Shaping a nanobody against an arsenate reductase

The surface our nanobody covers is made of two helices, a few strand and loop residues beside them, and both ends of the target's chain. The target is arsenate reductase from a Porticoccaceae bacterium.

Target sequence: MDYIYGIKTCDKVKKAVSWLQNNGVEYQYVDLRSKTFDNSKVDDWLRQVGSEQLLNKKSRTWRNLDESITSNIQDSHILSLLVEYPTLIKRPILESSDKLIIDFDEEKYLTFYTKKR

Starting nanobody: QVQLVESGGGLVQPGGRLRLSCAASGFTFSTYVMQWYRQSPGTERELVAAILPKGGAADYGDSVKGRFTISRDNAKTTVYLEMNSLKPEDTATYYCSARNNYDEYWGRGTQVTVSS

A model of the two together, with the target as the first chain:
Amino acid sequence: MDYIYGIKTCDKVKKAVSWLQNNGVEYQYVDLRSKTFDNSKVDDWLRQVGSEQLLNKKSRTWRNLDESITSNIQDSHILSLLVEYPTLIKRPILESSDKLIIDFDEEKYLTFYTKKR
Amino acid sequence: QVQLVESGGGLVQPGGRLRLSCAASGFTFSTYVMQWYRQSPGTERELVAAILPKGGAADYGDSVKGRFTISRDNAKTTVYLEMNSLKPEDTATYYCSARNNYDEYWGRGTQVTVSS
């Protein structure tokens, strides 16, 4: 089972879901702000790809954070920030088995689903 | 019993064209990614083309892009490869493959030879 993690109102998440639906790819949508979302997934993603790949520094949430937090951020605090502010997570995240694709890129999705995995 | 049966291979002159077919049975064809691979002696199989289950999106190997077209007919459970502007380096055994997250099936292959 493949999973798309995101926030429903995000344009890139909508594009990814539409792309999967239009091409007949099986997936399950998981909302990052859902009360049932398992935040241990965020820790797993951080370990797998690192904070540089996962942290959305282009978000309004990031720009509104206190400079003392953003200028002095350490790995031990990143997980807590992402859990408290899900909009700091780059999205969508496509998870298939043990592989992740961060952000939506139509060519990356096409290559992922058309080549041998 | 899953079957993938390729046909339409043969000998053709450089610049010629061929149309390969792969008839599928024994699985739910419309939910699988369909692919064409090729292999020459002494080399690994290389992906030639792939088409997603609904037929709206396809991808190609760099060496065949613009010359080959993959398509599928889900009602006939058949995938096709239209090969145009054939070159000697396209000479290979062409294999049909069906894949999803759980299963991968292969045909026995059909020979394409491009030679003057």

Numbering runs sequentially along each chain, with no antibody scheme. Every structure and outcome here is computed, by modelling the complex and assessing its interface, and none is measured. Mutations are always in the nanobody, and each variant is built on and compared with the best design so far, the incumbent.

We begin in CDR2 with Pro53→Tyr, which is predicted to weaken binding. The proline rests against the target's Gly24, whereas with tyrosine the complex cannot be modelled reliably. A large ring may fit poorly here, or the loop may need proline's rigidity. We keep the starting design.

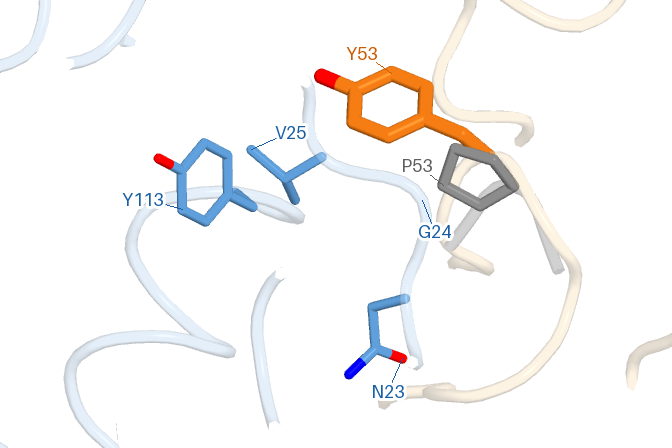
Pro53→Tyr near the target's Asn23 and Gly24, with the old side chain gray, the new one orange and target residues blue. The close-ups each come from a single predicted structure, whose polar contacts are dashed; the discussion ignores those that don't recur across predictions.

Gln35→Tyr, in CDR1, is expected to enhance affinity, and becomes the incumbent. Glutamine makes a hydrogen bond to the backbone of the target's Thr114, while tyrosine lays its ring against that residue. The broader contact plausibly explains the gain.

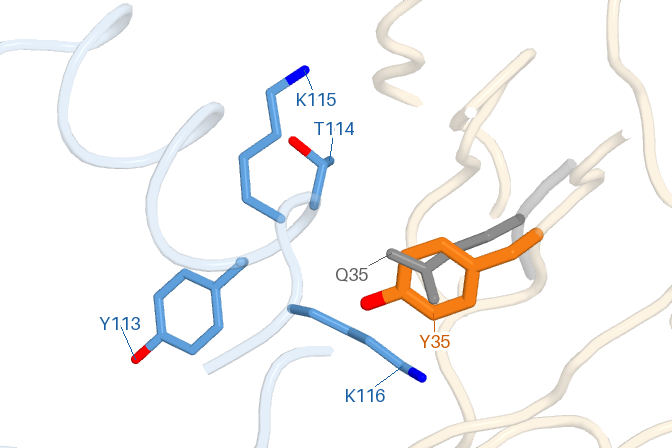
Gln35→Tyr beside target residues Tyr113 to Lys116.

Next come Ala50→Leu and Leu52→Glu in CDR2, together with Glu104→His in CDR3. This variant ranks far worse, yields no dependable pose, and is dropped. In the incumbent, Ala50 meets the target's Thr114, Glu104 forms a salt bridge with its Lys116, and Leu52 nestles among its Trp19, Asn23, Leu110, Tyr113 and Thr114. Putting a charge in that largely hydrophobic patch is a likely problem, but we cannot separate the three mutations.

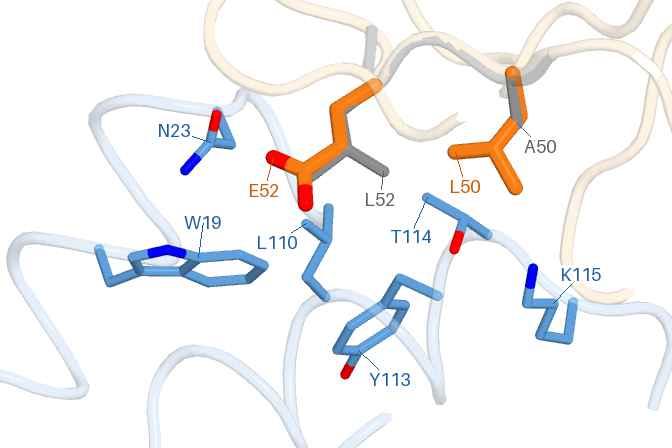
Leu52→Glu and Ala50→Leu, laid onto the earlier design's pose, with the target's Trp19, Leu110, Tyr113 and Thr114.

With Ala57→Thr in CDR2, predicted binding is essentially unchanged, so the alanine stays. Both residues hydrogen-bond to the target's Asn23, alanine through its backbone. Elsewhere, a new bond to the target's Ser96 comes with lost contacts to its Leu110 and Asn22, which looks like an even trade.

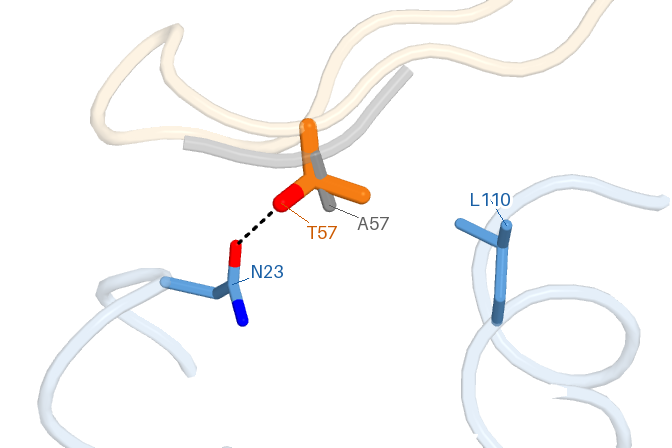
Ala57→Thr with the target's Asn23 and Leu110.

Asn101→Gly, in CDR3, is predicted to bind more weakly and is set aside. Asparagine hydrogen-bonds to the target's Asp2, and glycine makes no lasting contact. We have probably removed a useful polar anchor, and may have loosened the loop as well.

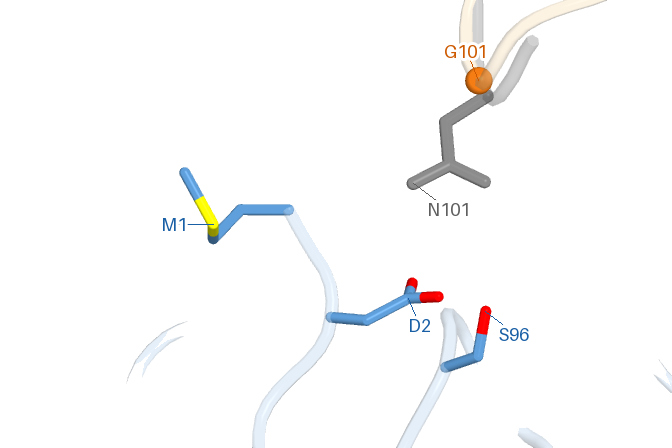
Asn101→Gly near the target's Met1, Asp2 and Ser96.

Back in CDR2, Gly56→Lys ranks better and takes over as incumbent. Glycine only grazes the target's Asn23, and lysine brushes both Asn22 and Asn23. Meanwhile the nanobody's Lys54 loses its contact with Asn22, and its Ala57 the bond to Asn23. These contacts do not explain the improvement.

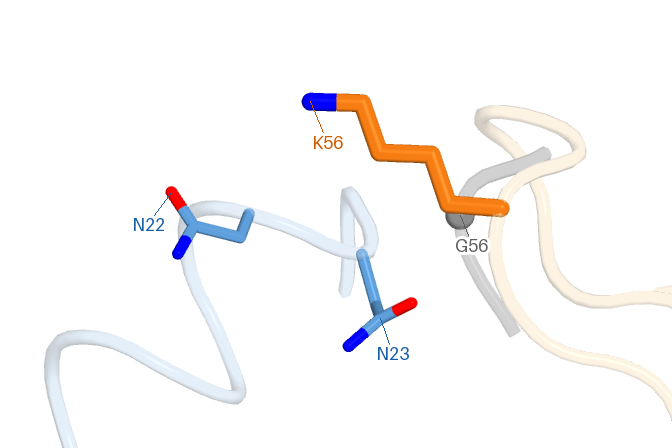
Gly56→Lys beside the target's Asn22 and Asn23.

Arg99→Tyr, in CDR3, leaves expected affinity about where it was, and is not adopted. Arginine bonds to the backbone of the target's Lys115 and leans on Lys116. Tyrosine lies along both Lys116 and Arg117 and bonds to the Arg117 backbone. Other contacts come and go, including a lost one between the nanobody's Pro53 and the target's Gly24, and the changes seem to cancel.

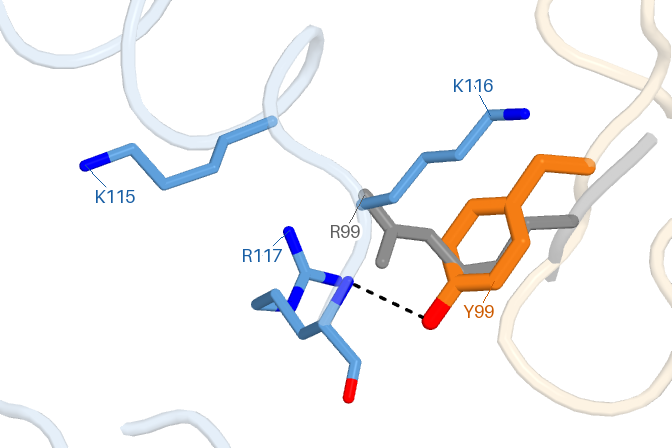
Arg99→Tyr with the target's Lys115, Lys116 and Arg117.

Reversing a charge with Glu104→Arg also ranks about level, and the incumbent stands. The salt bridge to the target's Lys116 disappears, and arginine only skims its Arg117. Apparently the bridge is worth little, as often happens when charged pairs compete with water.

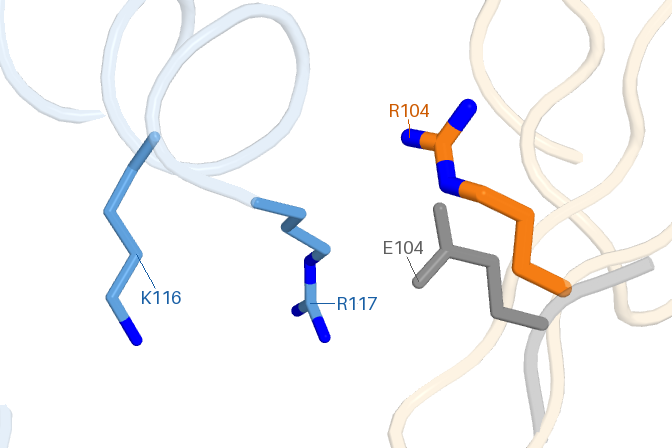
Glu104→Arg near the target's Lys116 and Arg117.

Ala58→Leu, in CDR2, is predicted to bind far worse and is discarded. Alanine has only a glancing contact with the target's Leu110, yet leucine leaves the complex without a trustworthy pose. That light contact explains little, though the position may need a small residue to preserve the local fold.

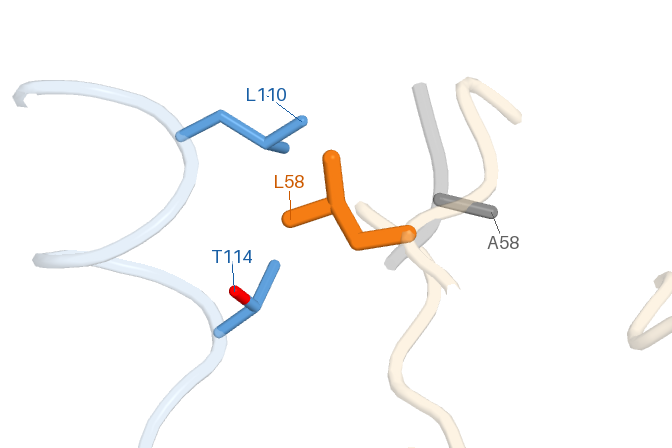
Ala58→Leu, laid onto the earlier design's pose, with the target's Leu110 and Thr114.

Next door, Asp59→Pro is expected to reduce affinity, so we leave it behind. Aspartate touches the target's Leu110 and Thr114 and hydrogen-bonds to the latter, while proline keeps only Leu110. Neighbouring nanobody residues gain contacts, but these seem not to repay the lost bond and the loss of Glu104's salt bridge. Proline may also strain the backbone.

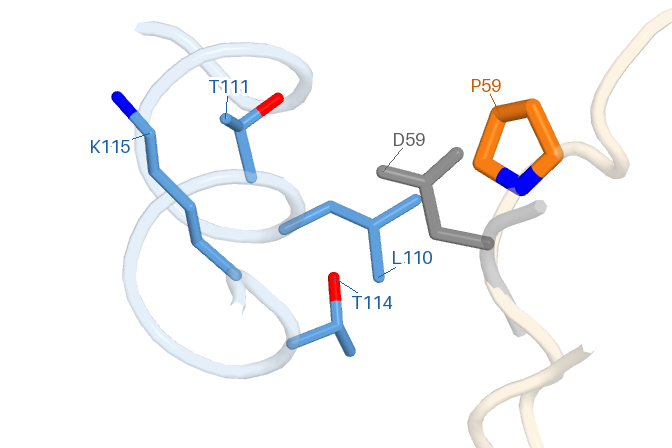
Asp59→Pro with the target's Leu110, Thr111 and Thr114.

Now we combine Lys54→Thr and Asp59→Glu in CDR2 with Arg99→Tyr. The variant is predicted to bind more tightly, and all three mutations go forward. Position 54 moves its hydrogen bond from the backbone of the target's Gln21 to that of Asn22, and sits against Asn22 and Asn23 instead of Asn23 and Gly24. The longer Glu59 still touches the target's Leu110 and Thr114, but bonds to Thr111. Tyr99 again lies along the target's Lys116 and Arg117. Since that mutation made no difference alone, the gain may come from the other two or from the combination.

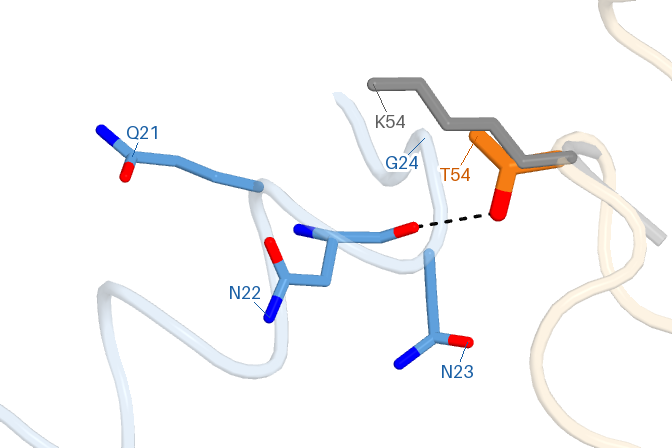
Lys54→Thr beside target residues Gln21 to Gly24.

For Ala58→Pro, the prediction is much weaker binding, and the incumbent holds. The faint contact with the target's Leu110 again gives way to a complex that cannot be placed with confidence. With leucine and proline both faring badly, I suspect this position needs to be small and to keep an ordinary backbone.

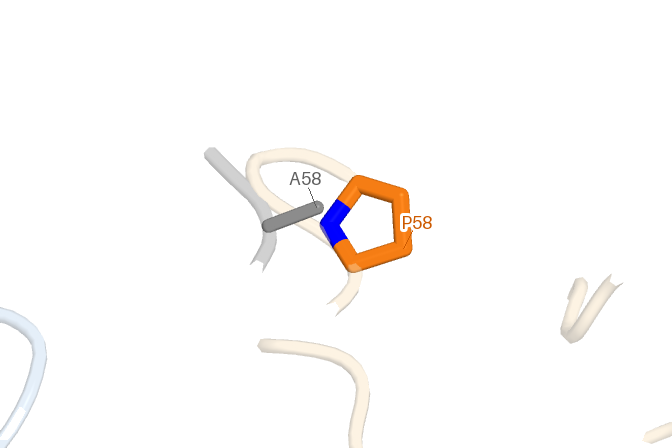
Ala58→Pro, with no target residue close enough to be drawn.

Tyr35→His ranks worse and is not kept. Histidine preserves the hydrogen bond that tyrosine now makes to the backbone of the target's Thr114, but gives up the ring's contacts with Thr114 and Lys116. As with the original glutamine, a bond without that broad contact appears to be worth less.

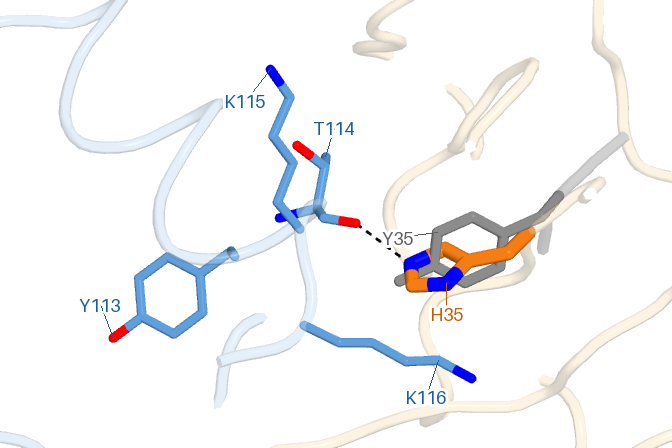
Tyr35→His with target residues Tyr113 to Lys116.

Glu104→Gln is predicted to strengthen binding, giving us a new incumbent. Glutamate leans on the target's Lys116 and forms a salt bridge with it, whereas neutral glutamine settles against Arg117. The nanobody's Tyr35 changes partners too, bonding to the target's Lys115 backbone and to Arg117, which it also lies against. As the arginine variant suggested, the bridge seems dispensable, and glutamine may permit a better arrangement of the target's tail without adding positive charge.

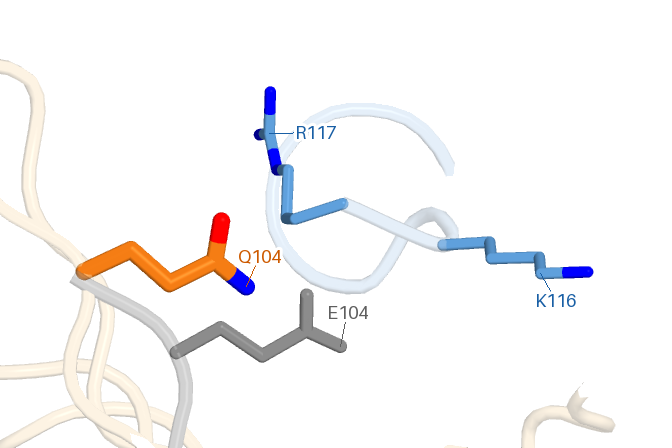
Glu104→Gln near the target's Lys116 and Arg117.

Restoring the original residue with Tyr99→Arg is expected to reduce affinity, so tyrosine remains. Both side chains contact the target's Arg117, but arginine brings a like charge close to it, and the nanobody's Tyr35 loses its hold on that residue. These two options tied earlier, so the preference probably depends on context, now that Arg117 is drawn further into the interface.

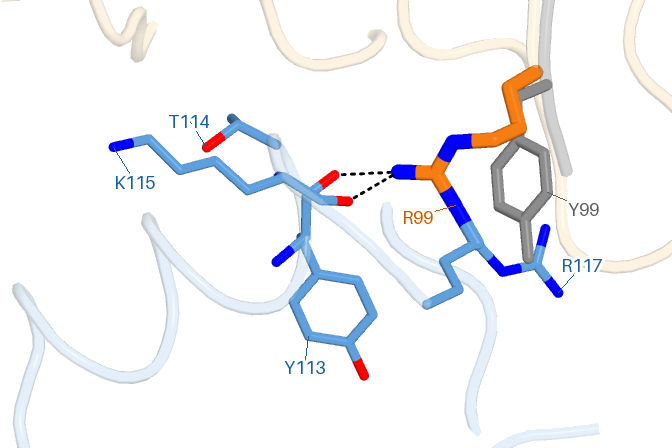
Tyr99→Arg with the target's Lys115 and Arg117.

Pro53→Ser ranks far worse and is rejected. Proline's snug contact with the target's Gly24 becomes a faint touch on Asn23 and Gly24, and the distant Tyr35 of the nanobody again lets go of the target's Arg117. Both a larger and a smaller residue have now cost us here, which points to proline's particular shape and stiffness.

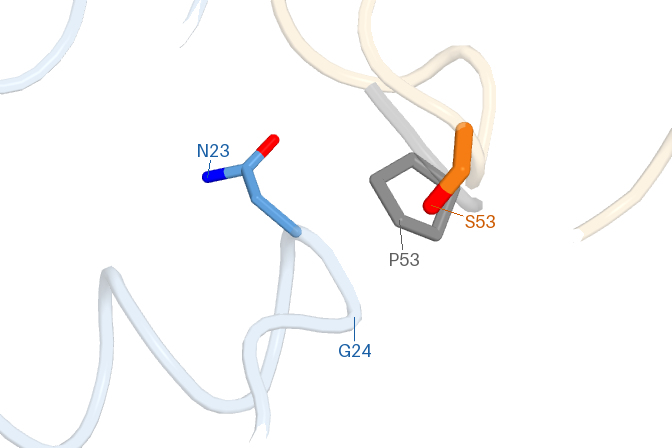
Pro53→Ser beside the target's Asn23 and Gly24.

Tyr35→Asn is predicted to weaken binding greatly, and the incumbent stays. Tyrosine spans the target's Thr114, Lys115 backbone and Arg117, while the short asparagine scarcely reaches Thr114. The framework residues Tyr37, Arg45 and Leu47 also lose contacts with the target's tail, suggesting that the ring helps hold it in place.

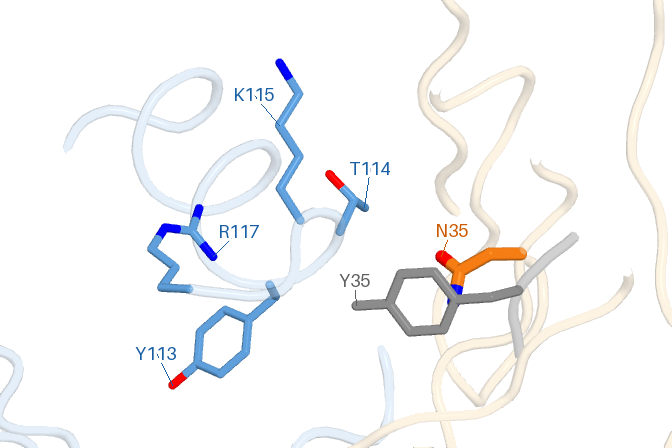
Tyr35→Asn with the target's Thr114, Lys115 and Arg117.

The best design overall therefore carries Gln35→Tyr, Lys54→Thr, Gly56→Lys, Asp59→Glu, Arg99→Tyr and Glu104→Gln. It ranks far better than the start, and its interface is predicted with confidence.

Final nanobody: QVQLVESGGGLVQPGGRLRLSCAASGFTFSTYVMYWYRQSPGTERELVAAILPTGKAAEYGDSVKGRFTISRDNAKTTVYLEMNSLKPEDTATYYCSAYNNYDQYWGRGTQVTVSS

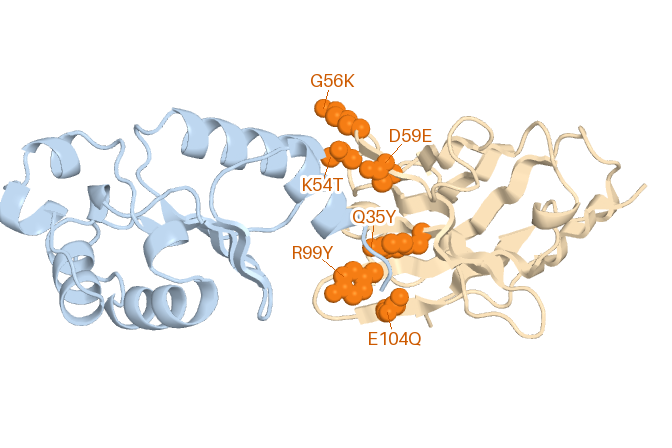
The whole final complex, with the target pale blue, the nanobody pale orange and side chains that differ from the start as orange spheres.

So what does this target want? Along its tail, from Thr114 to Arg117, the predictions favor a large aromatic side chain that can also hydrogen-bond, tyrosine, at nanobody position 35. They favor uncharged Tyr99 and Gln104 together against the target's Arg117, with framework Tyr37, Arg45 and Leu47 supporting the tail. At the other end of the target's chain, they favor keeping polar Asn101 bonded to Asp2.

Over the helices, the favored design keeps small Ala50 and hydrophobic Leu52 and adopts polar Thr54 and Glu59, although none of these was tested in isolation. Lys56 is favored for reasons that remain unclear. The predictions argue against smaller polar residues at 35, glycine at 101, proline at 59, and arginine at 99 once Gln104 is present. They also argue against replacing Pro53 or Ala58, whose modest contacts understate how much the modelled complex depends on them.